# Fitting a nanobody to RNA polymerase subunit omega

How does a binder grip a surface that mixes opposite charges, hydrophobic side chains and exposed loop backbone? Buried polar groups need partners to replace water, while hydrophobic ones need a close fit. This site on DNA-directed RNA polymerase subunit omega, from a Chthoniobacterales bacterium, poses both problems.

Target sequence: MNPMLLEKARETVGNDKILVNLVSRRVRQLNATSRPLVEVEPGMGFIDIALKEIGEGKLSARGRAADSAAAA

Starting nanobody: QVQLQESGGGLVQPGGSLRLSCAASGSISSNNAMGWYRQTPGNQRELVATISIRGSTYYADSLKGRFTISRENAENTVYLQMNSLKPEDTAIYYCKYQEFSEEEGVVDYWGQGTQVTVSS

Here is the predicted structure of the unmutated complex.
Amino acid sequence: MNPMLLEKARETVGNDKILVNLVSRRVRQLNATSRPLVEVEPGMGFIDIALKEIGEGKLSARGRAADSAAAA
Amino acid sequence: QVQLQESGGGLVQPGGSLRLSCAASGSISSNNAMGWYRQTPGNQRELVATISIRGSTYYADSLKGRFTISRENAENTVYLQMNSLKPEDTAIYYCKYQEFSEEEGVVDYWGQGTQVTVSS
């Protein structure tokens, strides 16, 4: 497990219980043939891939359109 | 629900600067990150920069340090300062609000986008 990727992901999420749940869920998806959302470097396991996805802001479960506050 | 208000886009000459703003309102999570993506016609949406509520930042390598992301937590507003703009920076820029929870995992909210045009 890459400590730099872990630290970045921890700073991004701000709560270790949430982070563990996100990583666990994503690793299960990756193990079930989901495609990585980041460039995979040699030696990266699924945990490192998930941490990198979180830290780069690329991990997304479902997108929702936010309402605009401005009237046109 | 979360509402996003983007502003600051427009037309600028090469070498110029723009500052984008995106204010989030509504049910704001205590664990969130905000950021900017951009998209040109016919291409996938590309990450530009993100910043977490704790101030941790990530930038796409392609920016070469020309862009700076910041946020004002009291107003849940994210800014993107874009300097030394080039024609290839022309795109629709989308604000993203990303919240993290044990129950739902990651939930992304997207703004409507603001056009940035750098004319050569």

Every structure and outcome here is a prediction, with no experimental measurement behind it. Numbering is sequential along each chain, and residues are the binder's unless marked as the target's.

Initially, CDR1 and CDR2 meet the stretch from target K8 to I18, Y58 hydrogen-bonds to target E56, and CDR3 reaches target L22, R25, L59 and S60. Each mutant is built on and compared with the reference, the best design so far.

## A to L at position 33, V to T at position 107

Q: Do these edits make the binder stick better?

A: Yes, predicted binding improves, and this mutant becomes the reference. Neither old residue holds a steady contact, whereas L33 rests against target T12 and G57, and T107 grazes target A61. The pose shifts, and D108 gains a hydrogen bond to the backbone of target A61. Leucine may fill a gap, though neither edit is tested alone.

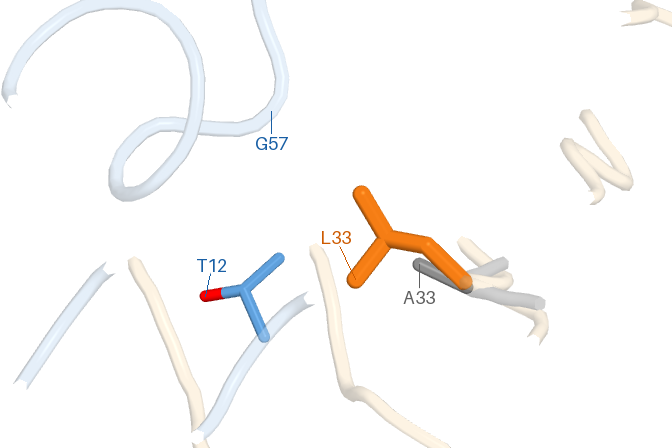
A to L at position 33 beside target T12 and G57, with the old side chain gray, the new orange and the target blue. Each close-up shows one of several predicted models, with close polar atoms joined by dashes; the text counts only contacts that most of the models share.

## I to R at position 53, Y to F at position 58, S to G at position 101

Q: Does this combination compromise binding?

A: No, modelled binding is about the same, and the reference stays. Without its hydroxyl, residue 58 loses a hydrogen bond to target E56 but still lies against it. Positions 53 and 101 make little or no contact either way.

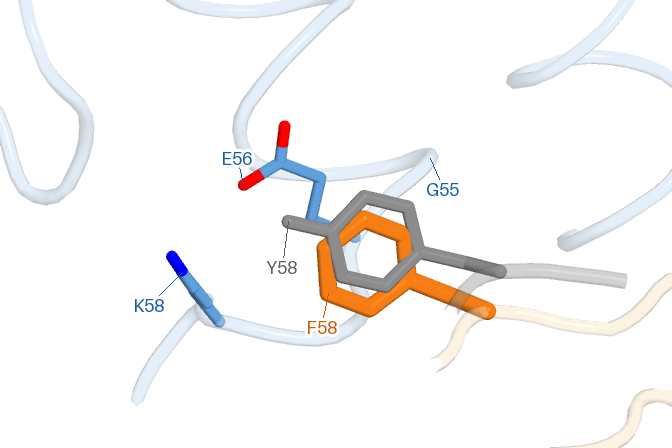
Y to F at position 58, with target G55, E56 and K58.

## S to D at position 56, E to N at position 103

Q: How does this mutant stack up against the reference?

A: Far behind it in predicted binding. S56 hydrogen-bonds to target K8; D56 loses that bond and brings a negative charge near target E11. Repulsion plausibly outweighs N103's new backbone hydrogen bond to target R25.

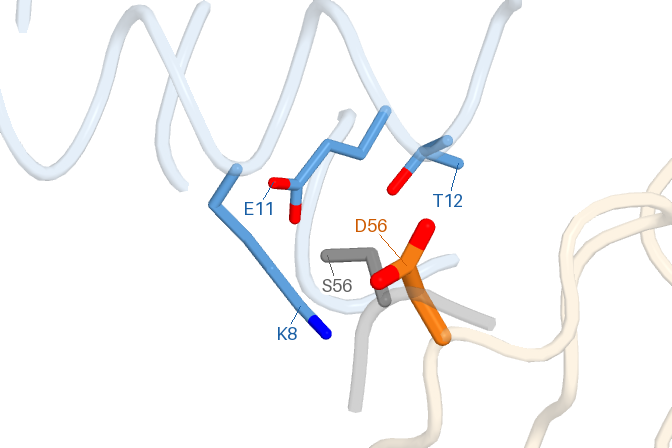
S to D at position 56, with target K8, E11 and T12.

## N to S at position 31, T to F at position 57, Y to F at position 58

Q: Keep, cut, or indifferent?

A: Keep; computed binding improves, making this the reference. S31 retains one of asparagine's two hydrogen bonds, to the backbone of target V13, and residue 57 keeps its backbone bond to target K8. F58 gives up the hydrogen bond to target E56 but now touches target K58 too, while R54 gains a salt bridge with target E11. No single edit can claim the gain.

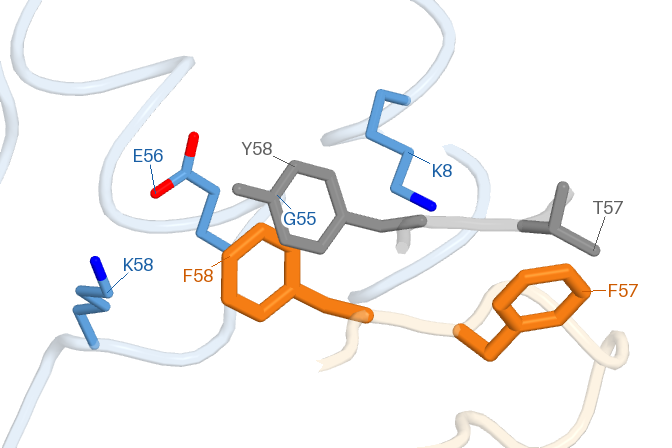
Y to F at position 58 and T to F at position 57, with target K8, E56 and K58.

## N to K at position 32, F to L at position 58, K to L at position 96

Q: Does this mutant hold the target more tightly?

A: No, predicted binding is much worse. L58 keeps contact with target E56 but loses target K58, perhaps for lack of a broad ring. Residue 32 stays marginal, L96 loses lysine's faint contacts, and the R54 salt bridge disappears.

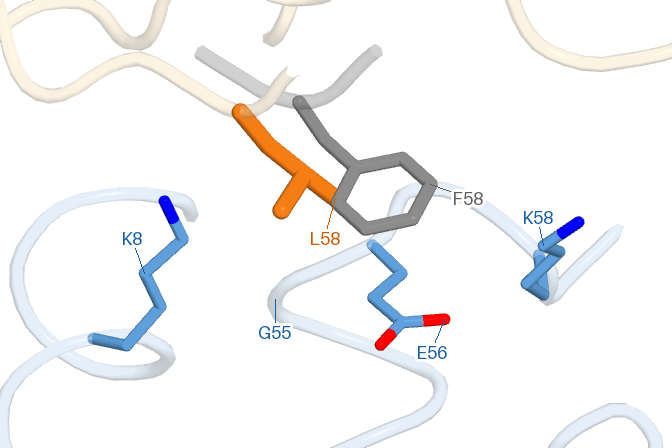
F to L at position 58, with target E56 and K58.

## S to V at position 31, S to T at position 56, G to D at position 105

Q: Do these edits compromise binding?

A: Yes, severely, in the model. Both serines exchange hydrogen bonds for packing: residue 31 at target V13, and residue 56 at target K8. D105 forms a salt bridge with target R25, which glycine only brushes, but this apparently cannot compensate.

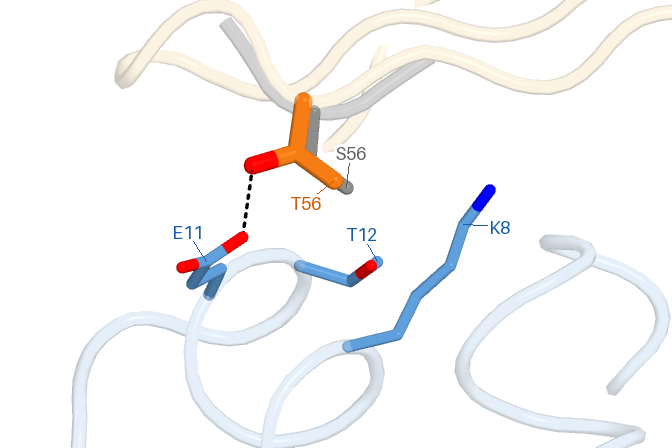
S to T at position 56, with target K8, E11 and T12.

## S to E at position 52, F to Y at position 57, Q to R at position 98

Q: Where does this mutant stand against the reference?

A: Far behind in the prediction, with no reliable pose. In the reference, S52 and Q98 hydrogen-bond to the backbone of target E11 and L59, respectively. Longer, charged replacements may not fit there.

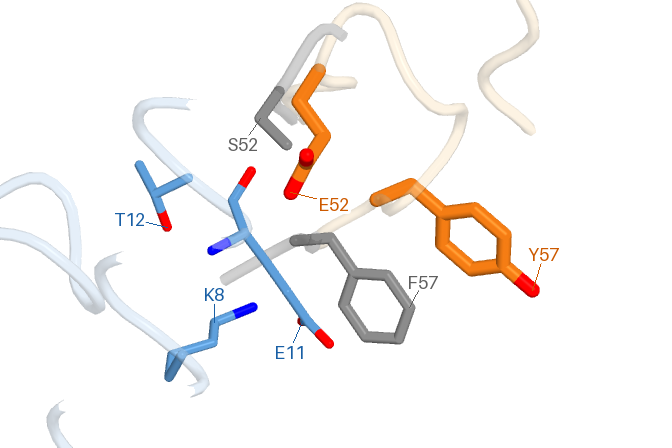
S to E at position 52 and F to Y at position 57, with target K8, E11 and T12.

## S to Y at position 56, F to T at position 57, V to A at position 106

Q: What is your call: keep, cut, or indifferent?

A: Cut; expected binding falls sharply. Y56 spreads over target K8, E11 and T12, but positions 56 and 57 both lose their hydrogen bonds to target K8. A106 only skims the target loop that valine presses against.

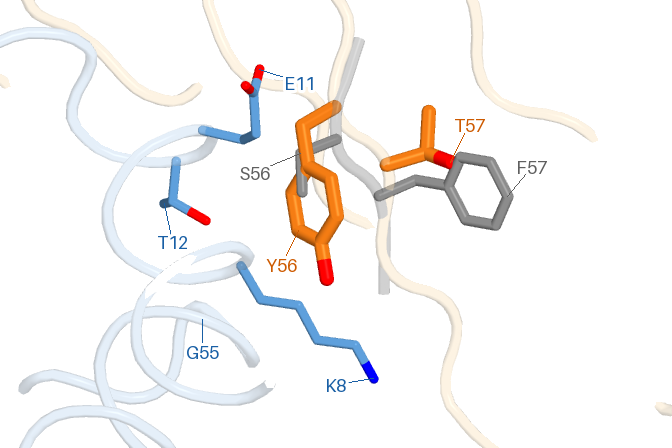
S to Y at position 56 and F to T at position 57, with target K8, E11 and T12.

## F to K at position 58, Q to M at position 98, V to F at position 106

Q: Would you expect better sticking from these edits?

A: No, computed binding is far worse, and no trustworthy pose emerges. Possibly lysine is repelled by target K58, methionine misses glutamine's bond to target L59, or phenylalanine crowds valine's place beside target S60.

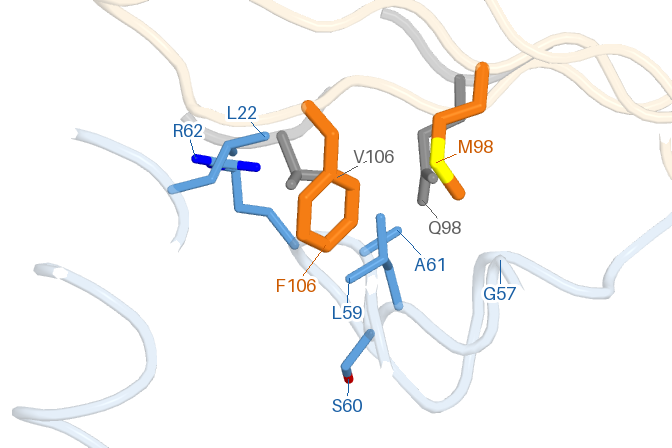
V to F at position 106 and Q to M at position 98, with target L59, S60 and A61.

## F to Y at position 58, F to L at position 100

Q: Does this pair compromise binding?

A: Yes, predicted binding weakens. Y58 regains its hydrogen bond to target E56, but L100 touches only target V13, where phenylalanine also reaches target L22. Reduced hydrophobic cover may be responsible, as may the loss of R54's salt bridge.

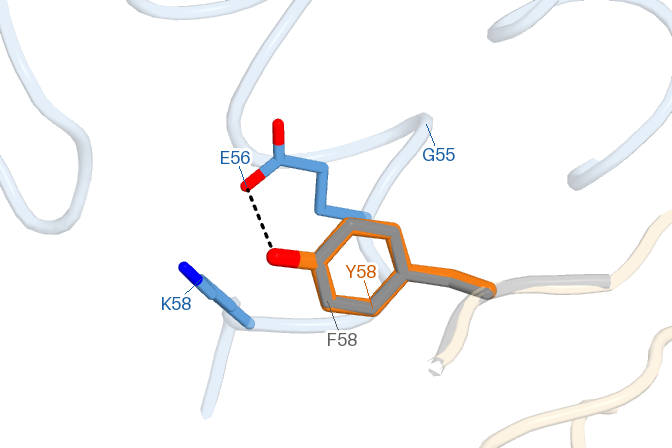
F to Y at position 58, with target G55, E56 and K58.

## R to Y at position 54, S to R at position 56, Y to L at position 109

Q: How does this mutant compare with the reference?

A: It trails badly in modelled binding. Y54 cannot form the salt bridge with target E11, and R56 puts a positive charge beside target K8, serine's former hydrogen-bond partner. L109 also loses target A66. Poor charge matching is a likely contributor.

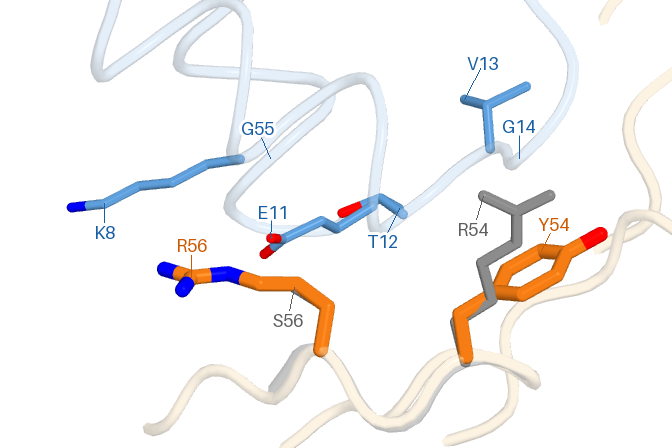
S to R at position 56 and R to Y at position 54, with target K8, E11 and G14.

## F to W at position 100, E to Q at position 104, D to F at position 108

Q: Keep these edits, cut them, or call it even?

A: Cut; predicted binding drops steeply, and the binder cannot be placed with confidence. Tryptophan may overfill the space by target V13 and L22, and F108 cannot reproduce aspartate's hydrogen bond to target A61. E104 has little contact to lose.

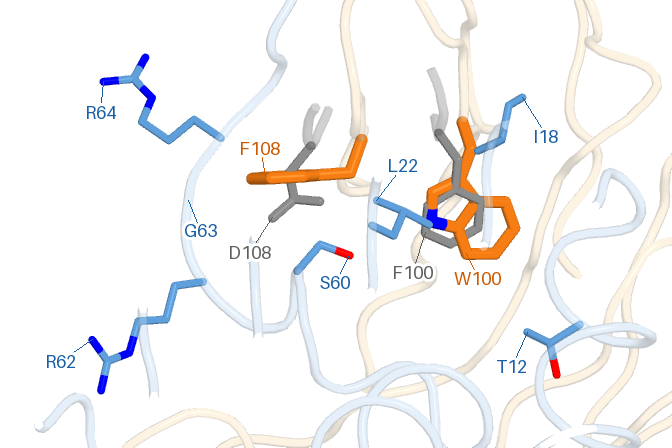
D to F at position 108 and F to W at position 100, with target L22, S60 and R64.

## S to L at position 52, R to F at position 54, Y to F at position 109

Q: Do these edits improve the grip?

A: No, the computed grip is much weaker and the pose uncertain. In the reference, S52 and R54 both make polar contacts with target E11. Hydrophobic side chains cannot supply these, which may explain the loss.

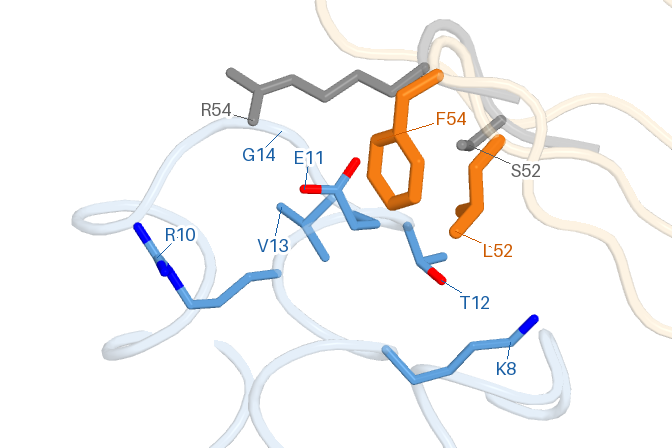
R to F at position 54 and S to L at position 52, laid onto the earlier pose, with target E11, T12 and G14.

## F to L at position 58, G to A at position 105, Y to G at position 109

Q: Is binding compromised here?

A: Yes, predicted binding suffers greatly. L58 again loses target K58, as does framework L47, and G109 gives up target A66. Closer contact between residue 105 and target R25 seems too little in return.

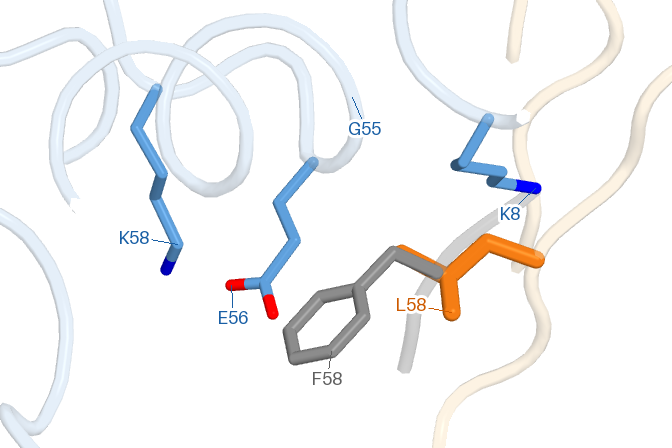
F to L at position 58, with target E56 and K58.

## F to T at position 57, Q to W at position 98, E to D at position 102

Q: How does this mutant measure up to the reference?

A: Behind it in computed binding, and in a different pose. Residue 98 leaves target L59 for target P3, L6 and E7, T57 loses target K8, and D102 loses target I18 and R25. The large indole may not fit the earlier arrangement.

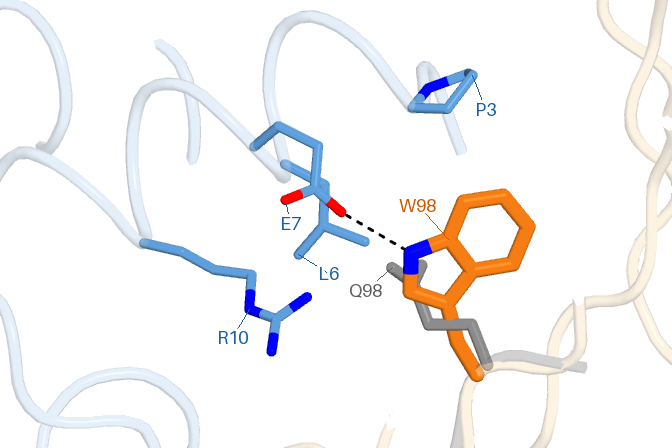
Q to W at position 98, with the old binder laid onto the new pose beside target P3, L6 and E7.

## L to F at position 33, S to N at position 101

Q: Keep, cut, or indifferent on this pair?

A: Cut; modelled binding is far worse, with no dependable pose. L33 sits against target T12 while S101 is peripheral, so crowding by the rigid ring is a reasonable guess.

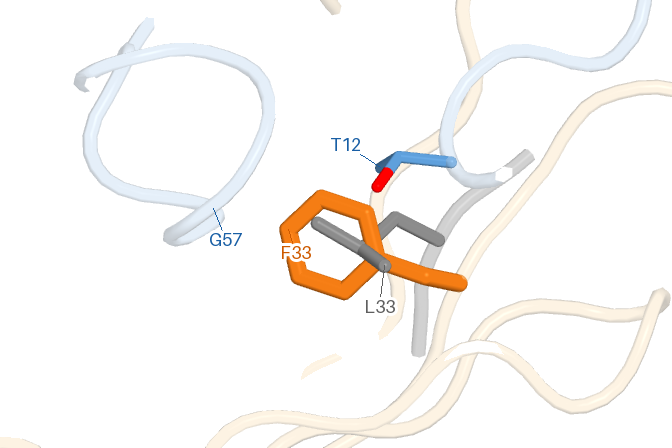
L to F at position 33, with target T12 and G57.

## F to R at position 58, Q to L at position 98, S to M at position 101

Q: In your view, does this mutant stick better?

A: No, it is predicted to bind much worse. R58 gains a salt bridge with target E56 but loses target K58. L98 touches target G57 instead of hydrogen-bonding to target L59, and residue 101 stays marginal. The R54 salt bridge also goes, so the new ion pair probably repays only part of the cost.

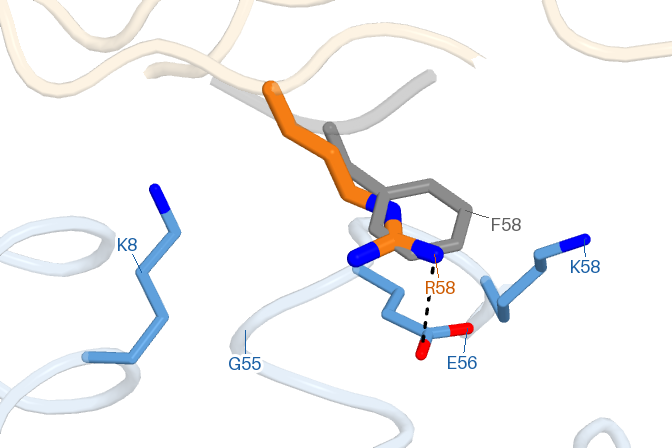
F to R at position 58, with target E56 and K58.

## I to R at position 53, S to G at position 101, E to T at position 102

Q: Does this set compromise binding?

A: It doesn't; predicted binding strengthens, and this mutant becomes the reference. Positions 53 and 101 still make little or no contact, and T102 drops glutamate's contacts with target I18 and R25. Elsewhere, L33 regains target G57 and F100 regains target T12. The edited residues' own contacts do not explain the gain, which may be indirect.

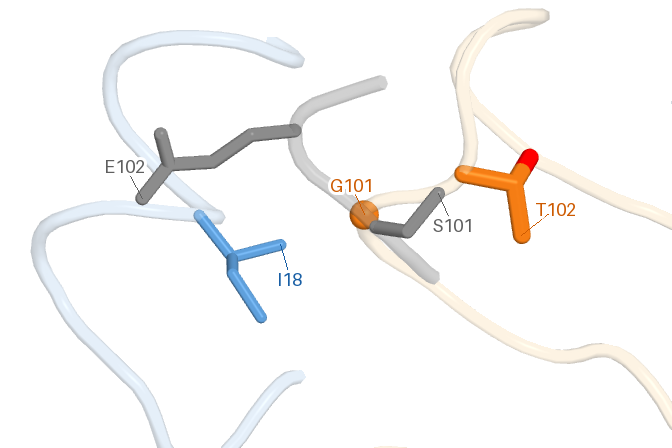
E to T at position 102 and S to G at position 101, with the old binder laid onto the new pose near target I18.

## What this target wants

That last mutant is the best overall, with a confidently modelled interface and far better predicted binding than the start. It carries forward S31, L33, R53, F57, F58, G101, T102 and T107.

Final sequence: QVQLQESGGGLVQPGGSLRLSCAASGSISSSNLMGWYRQTPGNQRELVATISRRGSFFYADSLKGRFTISRENAENTVYLQMNSLKPEDTAIYYCKYQEFGTEEGVTDYWGQGTQVTVSS

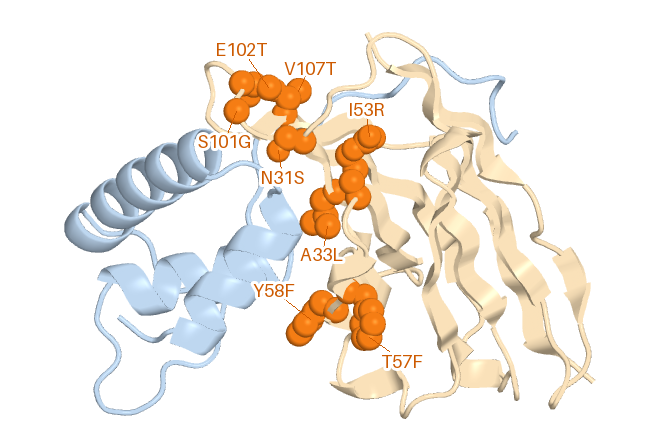
The final complex, with the target pale blue, the binder pale orange and side chains that differ from the start as orange spheres.

Because edits come in groups, lessons about single positions are inferences. Around target K8, E11 and V13, the predictions favor small hydrogen-bonding serines at 31, 52 and 56, with arginine at 54. For packing, they favor leucine at 33, valine at 106, and phenylalanine at both 58, against target E56 and K58, and 100, against target T12, V13 and L22. Q98, D108 and W110 hydrogen-bond along the target's loop backbone, with Y109 packed alongside.

The predictions disfavor charge or bulk at 52 and 56, non-aromatic residues at 58, larger side chains at 33, 100 and 106, and trading established hydrogen bonds for extra hydrophobic surface.